# A minibinder against a thioredoxin domain-containing protein

Our target was a thioredoxin domain-containing protein from Mesangiospermae.

Target sequence: MGTCLSKRQHDEEDGEHPVEFAGGNVSLVTTKDIWDQKMSEASREGKIVIANFSATWCGPCRMIAPFFSELSEKYPSLMFLLVDVDELVEFSTSWDIKATPTFFFLKDGQQVDKLVGANKPELQKKVAAAVDSVVPSQK

Starting binder: SNMNEAERIEYEDQLHRELLRAFFRNLDNPAIVRMVERGLQELEKSSHAELRRRVRLLLAVVRRRIAAQ

Co-folded model of the target and the binder:
């Protein structure tokens, strides 16, 4: 495999490009059942979940998506989820979301932190703090 | 209409996004939620099948919220 990845495959027209979280260890949550399954898995493994509530029409969501994917690869001791609010509308209304993206940090189904907006330095800081709160030898 | 089909789909997609945003920002404002419902009822008539699917998902949620208020 000597093929270089072409960055031109992600060139997009404004406002219509799908949110792309195909890279990394990010799991796409398409149903409430998958959400419940991921919550149970994370609890069993002692992992903190970072749930990114996002939308395809959201410019800041698209801009931070590659960074979120990179973090998922860098910190395999955490669980990274993507929720498309436009697809999981009713589920999303039970969360306090007034802007996208919103990142919820969850431990055993309970919110322990929250970040509103596409702030890379703050996201990095909160992810690092979550890693420090998880003892890798527990798994 | 003086819009071609592609322009109409783009307009309808934009309106759907605006209605979704308005709903999430105004969940507890009955007047705005009812305005969102009315806009979605018009979008349900769209010729674009994927848009109709998303509109129907949102419309069902909006109607449940109206009934609960």
């Amino acid at each position: 495999m000597g093929t270089c990845l072409s960055k031109r495959q992600h060139d997009e027209e404004d406002g219509e490009h799908p949110v792309e979280f195909a890279g990394g260890n990010v799991s796409l949550v398409t149903t409430k059942d998958i959400w419940d399954q991921k919550m149970s898995e994370a609890s069993r493994e002692g992992k903190i979940v970072i749930a990114n509530f996002s939308a395809t029409w959201c410019g800041p969501c698209r801009m931070i998506a590659p960074f979120f994917s990179e973090l998922s690869e860098k910190y395999p001791s955490l669980m990274f989820l993507l929720v498309d609010v436009d697809e999981l509308v009713e589920f999303s209304t039970s969360w306090d979301i007034k802007a996208t993206p919103t990142f919820f940090f969850l431990k055993d189904g309970q919110q322990v932190d929250k970040l509103v907006g596409a702030n890379k330095p703050e996201l990095q800081k909160k992810v690092a703090a979550a890693v420090d709160s998880v003892v890798p030898s527990q798994k | 209409s003086n819009m071609n089909e592609a322009e109409r789909i783009e307009y309808e997609d934009q309106l759907h996004r605006e209605l979704l945003r308005a709903f999430f920002r105004n969940l507890d404002n009955p007047a705005i939620v009812r305005m969102v419902e009315r806009g979605l009822q018009e979008l349900e008539k769209s010729s674009h099948a994927e848009l109709r699917r998303r509109v129907r998902l949102l419309l069902a949620v909006v109607r449940r919220r109206i009934a609960a208020q």

Every structure and every change in binding described here was computed rather than measured.

## Helices 1 and 3 along the target

Engineered into the starting design, our first reference, R17I/E50K greatly loosened predicted binding. Binder Arg17, on helix 1, had formed a salt bridge with target Glu16 and rested against target Trp57. Binder Glu50, on helix 3, had sat near the like charge of target Glu87, so lysine looked sensible on paper. Yet the variant could not be placed reliably, and we could not assign blame to either mutation.

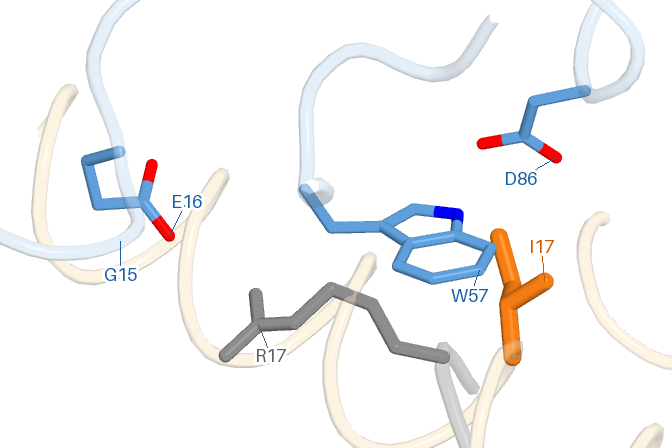
R17I, overlaid on the earlier pose near target Glu16 and Trp57, with the old side chain gray, the new one orange and target residues blue. The close-ups each come from a single predicted structure, whose polar contacts are dashed; only those that persist from model to model count as bonds in the text.

L58V was worth a look, because it badly impaired predicted binding. Binder Leu58, on helix 3, had only grazed target Val89, so its contacts did not explain why the shorter valine left no dependable pose. We kept the reference.

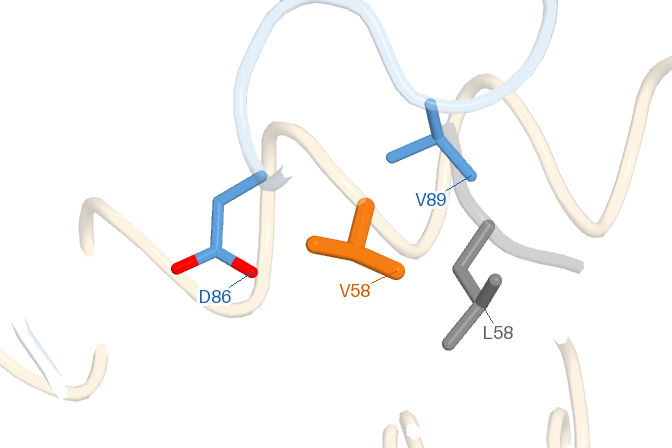
L58V beside target Asp86 and Val89.

The R17F/V61Y variant was predicted to be a far worse binder than the reference. It gave up the Arg17 salt bridge again, while tyrosine replaced the binder's compact Val61, which had nestled against target Val89 and Glu90. Crowding on helix 3 was plausible, but with paired mutations and an uncertain pose, that remained a guess.

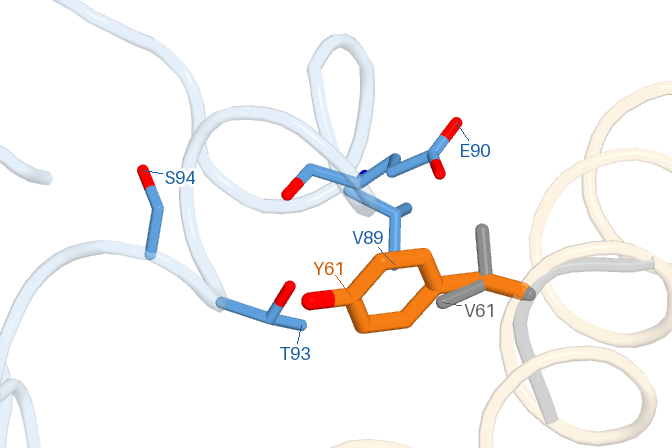
V61Y, overlaid on the earlier pose near target Val89, Glu90 and Thr93.

The R64Y variant's modelled grip was far looser than before. Binder Arg64, further along helix 3, had paired with target Glu90. Tyrosine carries no charge to answer that glutamate, and losing the salt bridge probably explained why no convincing complex emerged.

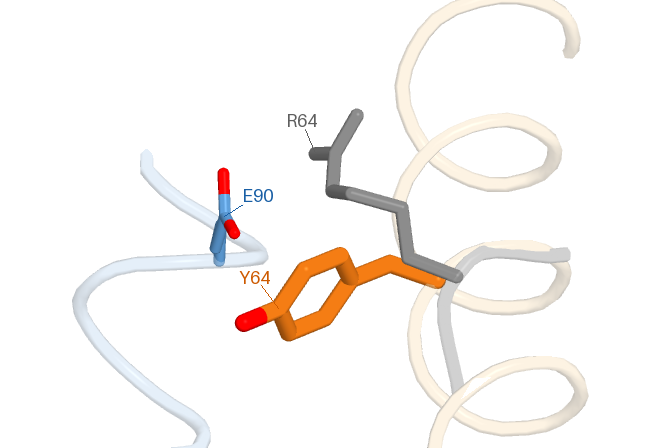
R64Y, overlaid on the earlier pose near target Glu90.

What F24M/R53E did to predicted binding was reduce it sharply, leaving the pose unresolved. On helix 1, binder Phe24 had lain against target Val89, Ser92 and Thr93; on helix 3, binder Arg53 had bridged to target Glu87. Trading a ring for a flexible chain could have hurt, as could setting acid against acid. The starting design remained our reference.

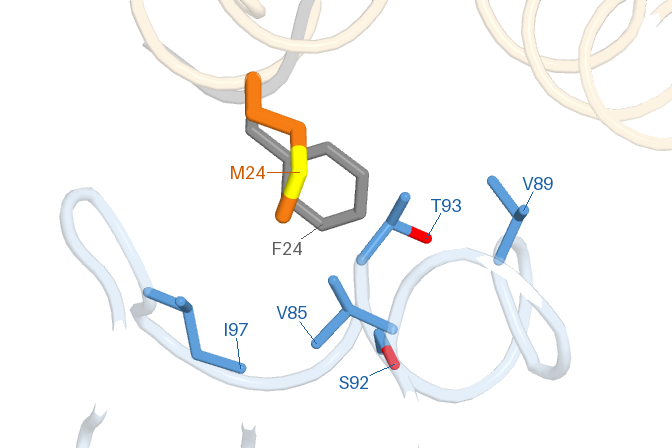
F24M, overlaid on the earlier pose near target Val89, Ser92 and Thr93.

## Around the target's acidic loop

Introduced into the reference, L57K greatly tightened predicted binding. Binder Leu57, on helix 3, had hardly reached target Glu87. Lysine lay along that residue, formed a salt bridge with it and hydrogen-bonded to its backbone. The pose shifted, and binder His16 gained a hydrogen bond to target Asp86. A long chain with a positive tip apparently suited this acidic loop, and we carried L57K forward.

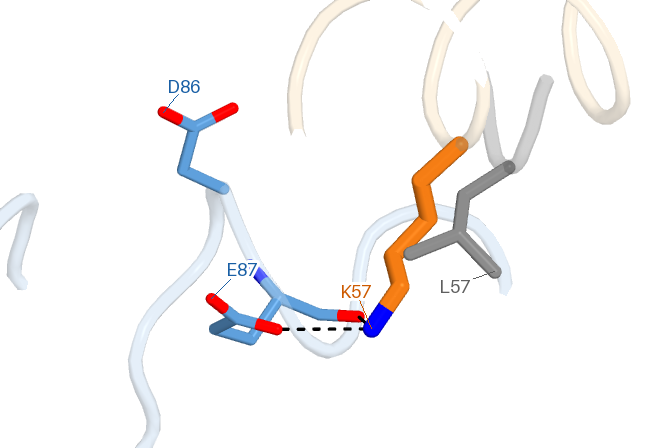
L57K beside target Asp86 and Glu87.

F24R/K57R deserved a look, because it severely impaired computed binding against this new reference. No reliable pose remained. Arginine kept the charge that binder Lys57 had offered target Glu87, though with a different shape. At binder position 24, it put a charge where a ring had covered target Val89 and its neighbours. That seemed the harsher change, but neither was tested alone.

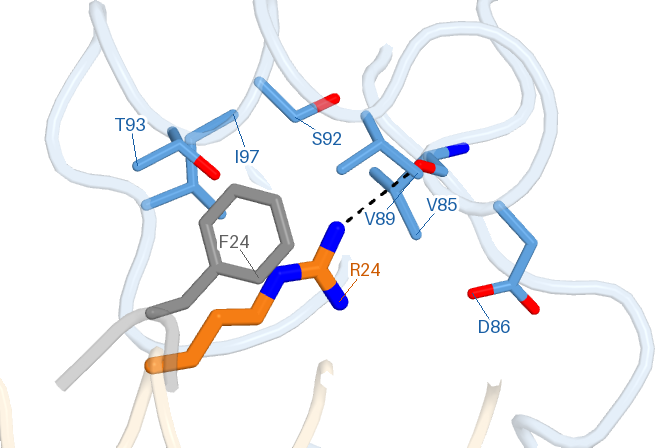
F24R among target Val85, Val89, Ser92, Thr93 and Ile97.

The H16L/R54H variant was a far worse predicted binder than the reference. Consider what binder Arg54 had been doing from helix 3: hydrogen-bonding to target Thr56 and forming salt bridges with target Asp84, Asp86 and Glu87. Histidine, shorter and mostly neutral, was unlikely to span that cluster, and leucine could not make binder His16's hydrogen bond to Asp86. Either loss might have unsettled the complex.

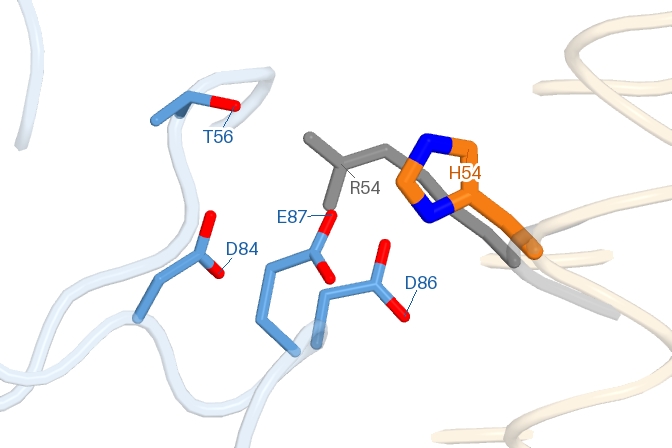
R54H, overlaid on the earlier pose near target Thr56, Asp84, Asp86 and Glu87.

With L20Y/R54M, the predicted grip was much looser than before, and the binder's placement was uncertain. Methionine offered much of arginine's length but no charge for the acidic loop. Meanwhile binder Leu20, which had touched target Trp57 from helix 1, became a bulkier tyrosine that may have fitted poorly.

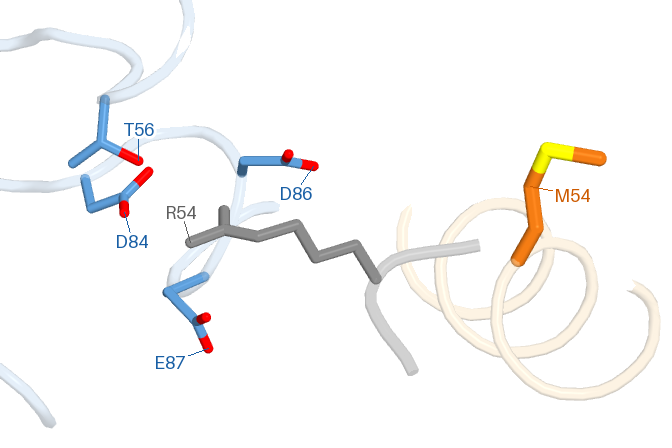
R54M, overlaid on the earlier pose near target Asp84, Asp86 and Glu87.

What L20I/R54M did to modelled binding was cut it steeply, again without a settled pose. Isoleucine was a gentler replacement beside target Trp57, so suspicion fell on the shared loss of binder Arg54, although no variant isolated it. The L57K design stayed as the reference.

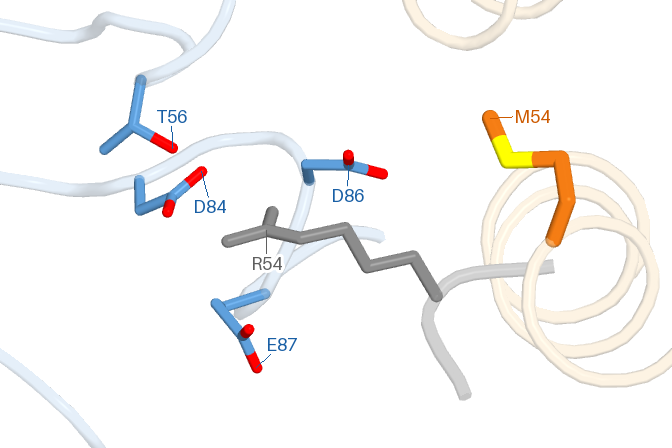
R54M, overlaid on the earlier pose beside target Thr56, Asp84, Asp86 and Glu87.

## Near the target's Trp57, Cys58 and Val89

Built into the reference, R17H/R21M greatly tightened predicted binding. In that reference, binder Arg17 had only leaned on target Trp57, without its earlier salt bridge, and binder Arg21, a turn along helix 1, had lacked a steady partner. Now His17 met target Cys58 and Thr100, hydrogen-bonding to the latter, while Met21 settled against target Ala99 and Thr100.

As the pose shifted, binder Phe24 exchanged target Val89 for Val85 and Ile97, and binder Leu20 left target Trp57. These small, uncharged target residues around Thr100 plausibly preferred neutral partners to arginines. The mutations shared the credit, and both entered the reference.

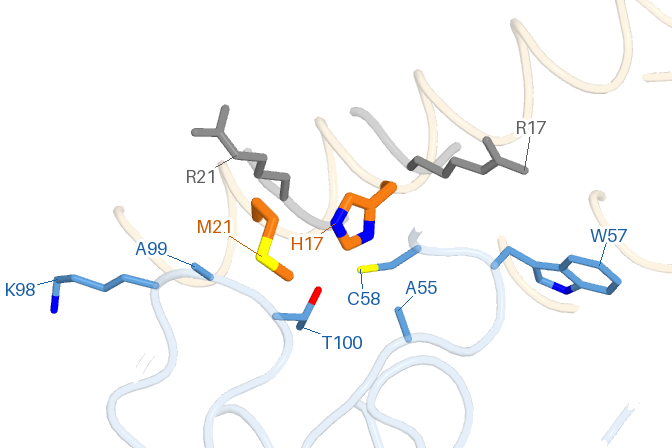
R17H and R21M near target Trp57, Cys58, Ala99 and Thr100.

L58F was worth examining, because it impaired predicted binding. Phenylalanine pressed against target Val89, which leucine had merely brushed, but the binder moved. Its Leu20 gained target Asp86 and Val89, and its Phe23 also reached Val89; however, its His17 lost target Thr100, hydrogen bond included, and its Arg54 lost contact with target Trp57. The losses seemingly outweighed the gains, and we left L58F behind.

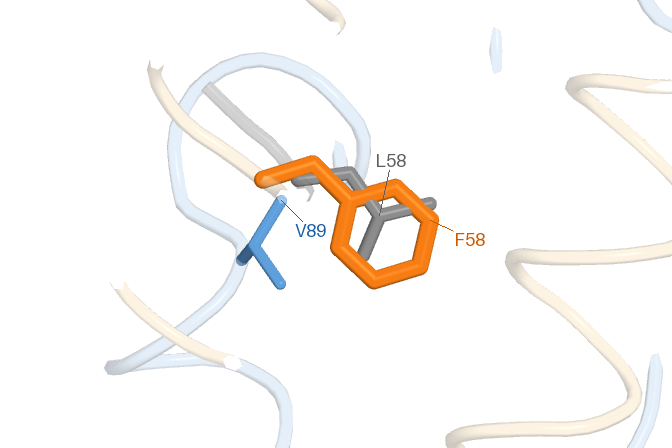
L58F beside target Val89.

The D13K/L58V variant was a better predicted binder than the reference, and replaced it. On helix 1, binder Asp13 had made no lasting contact, whereas lysine lay against target Trp57, whose aromatic ring can favor a long, positive side chain. Binder Val58 now sat against target Val89. In the shifted pose, binder Leu51 reached Trp57 and binder Arg54 touched and hydrogen-bonded to target Thr56, although binder His17 let go of target Thr100.

Remember that L58V alone had fared very badly in the starting design. Its effect presumably depended on Lys13 or the intervening mutations, so we could not call valine helpful in itself.

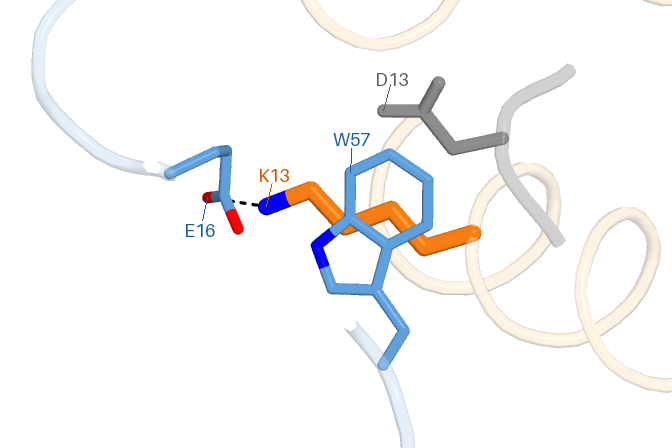
D13K near target Glu16 and Trp57.

## The binder's charged side chains and loops

The K13I/K57H variant's computed grip was far looser than before, with no trustworthy pose. It removed both binder Lys13 from target Trp57 and binder Lys57 from target Glu87. Histidine probably lacked the reach and charge to keep the salt bridge, though isoleucine may also have contributed.

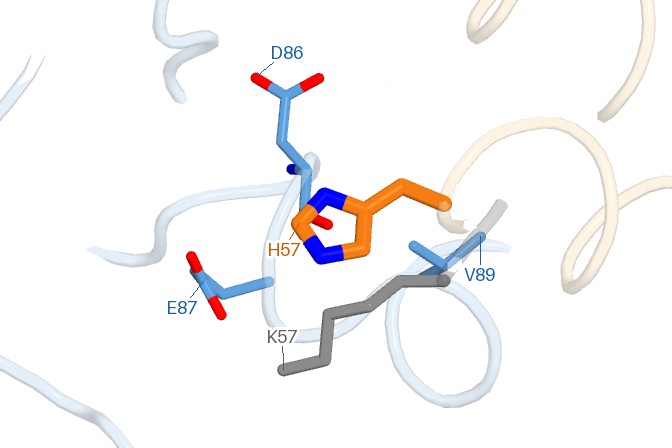
K57H, overlaid on the earlier pose near target Asp86, Glu87 and Val89.

What F24P/R54E did to predicted binding was reduce it drastically. Proline removed the binder's ring from target Val85, Ser92, Thr93 and Ile97, and risked distorting helix 1. Glutamate put a negative charge where binder Arg54 had engaged the acidic loop. Either could have explained the lack of a credible complex.

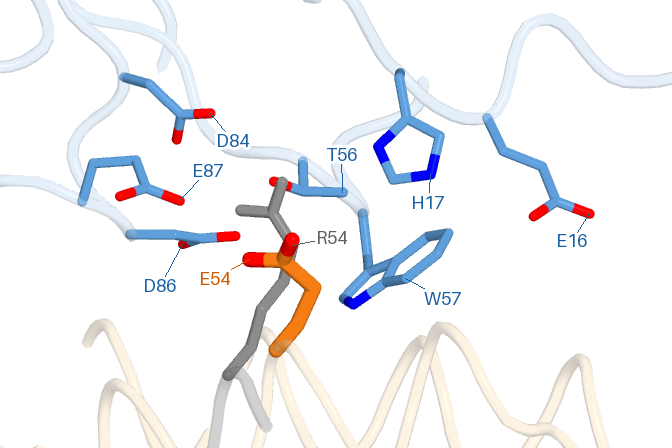
R54E near target Thr56, Trp57, Asp84, Asp86 and Glu87.

Engineered into the same reference, K13T/E50L greatly loosened modelled binding and left the pose in doubt. Threonine may have been too short to replace binder Lys13 against target Trp57. Leucine removed the like-charge pairing of binder Glu50 with target Glu87, but any relief was insufficient.

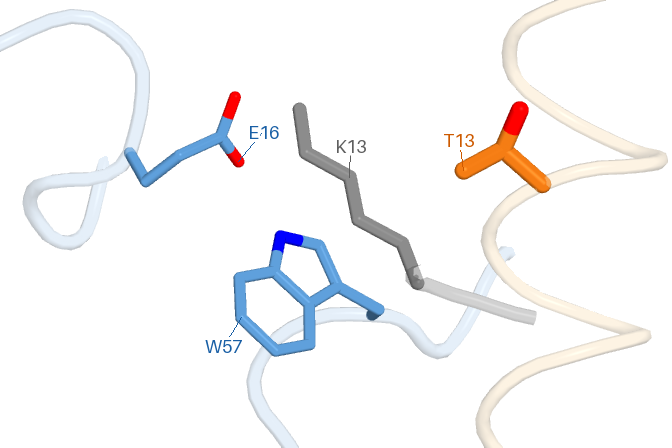
K13T, overlaid on the earlier pose near target Glu16 and Trp57.

L27Y/H48K merited a look, because it left predicted binding about where it was. Both positions lay in binder loops. Tyr27 touched target Thr93 just as leucine had, and Lys48 reached target Asp14, where histidine had found no regular partner. The added contact brought no evident benefit, so we kept the reference.

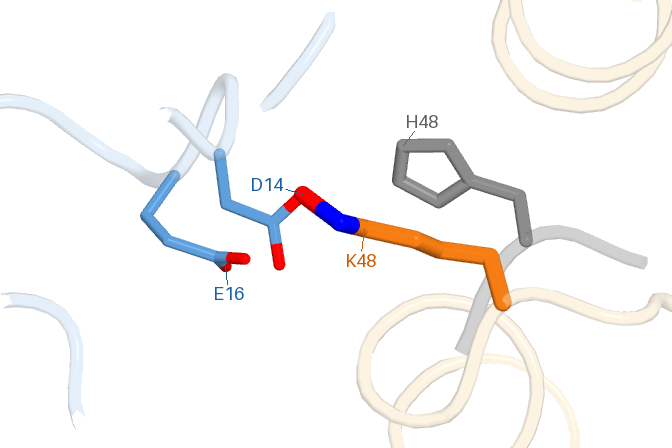
H48K near target Asp14 and Glu16.

## The whole interface

The best design overall carried D13K/R17H/R21M/L57K/L58V. It was predicted to bind far better than the start, with a confidently modelled interface.

Final binder: SNMNEAERIEYEKQLHHELLMAFFRNLDNPAIVRMVERGLQELEKSSHAELRRRVRKVLAVVRRRIAAQ

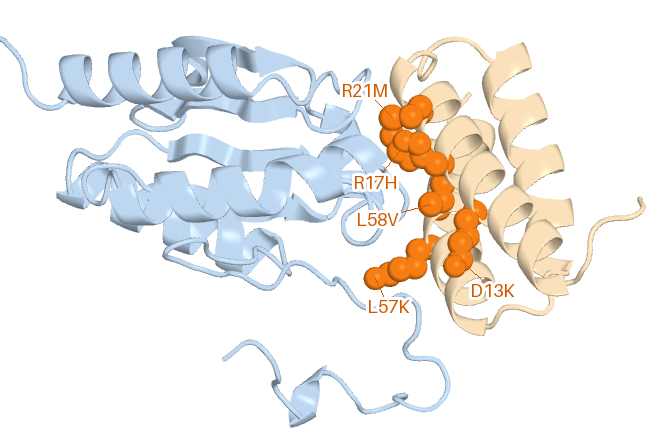
The final complex, with the target pale blue, the binder pale orange and side chains that differ from the start as orange spheres.

So what did this target want? On binder helix 3, the predictions favored long, positive side chains: Arg54 for target Asp84, Asp86 and Glu87, Arg53 and Lys57 for Glu87, and Arg64 for Glu90. Lys57 was the only gain traced to a single mutation. Alongside them, the binder's compact Val58 and Val61 covered target Val89, and its Leu51 met target Trp57.

On helix 1, the favored design set an aromatic Phe24 against target Val85, Ser92, Thr93 and Ile97, and the largely neutral His17 and Met21 against target Cys58, Ala99 and Thr100. Binder Lys13 and His16 lay against Trp57, with hydrogen bonds running from His16 to target Asp86 and from binder Arg25 to the backbone of target Lys98.

The predictions disfavored removing those positive charges from helix 3 or replacing the binder's Phe24 or Lys13, although most of that evidence came from paired mutations. They also disfavored a bulky ring at binder position 58, where even valine fared differently as the design around it changed.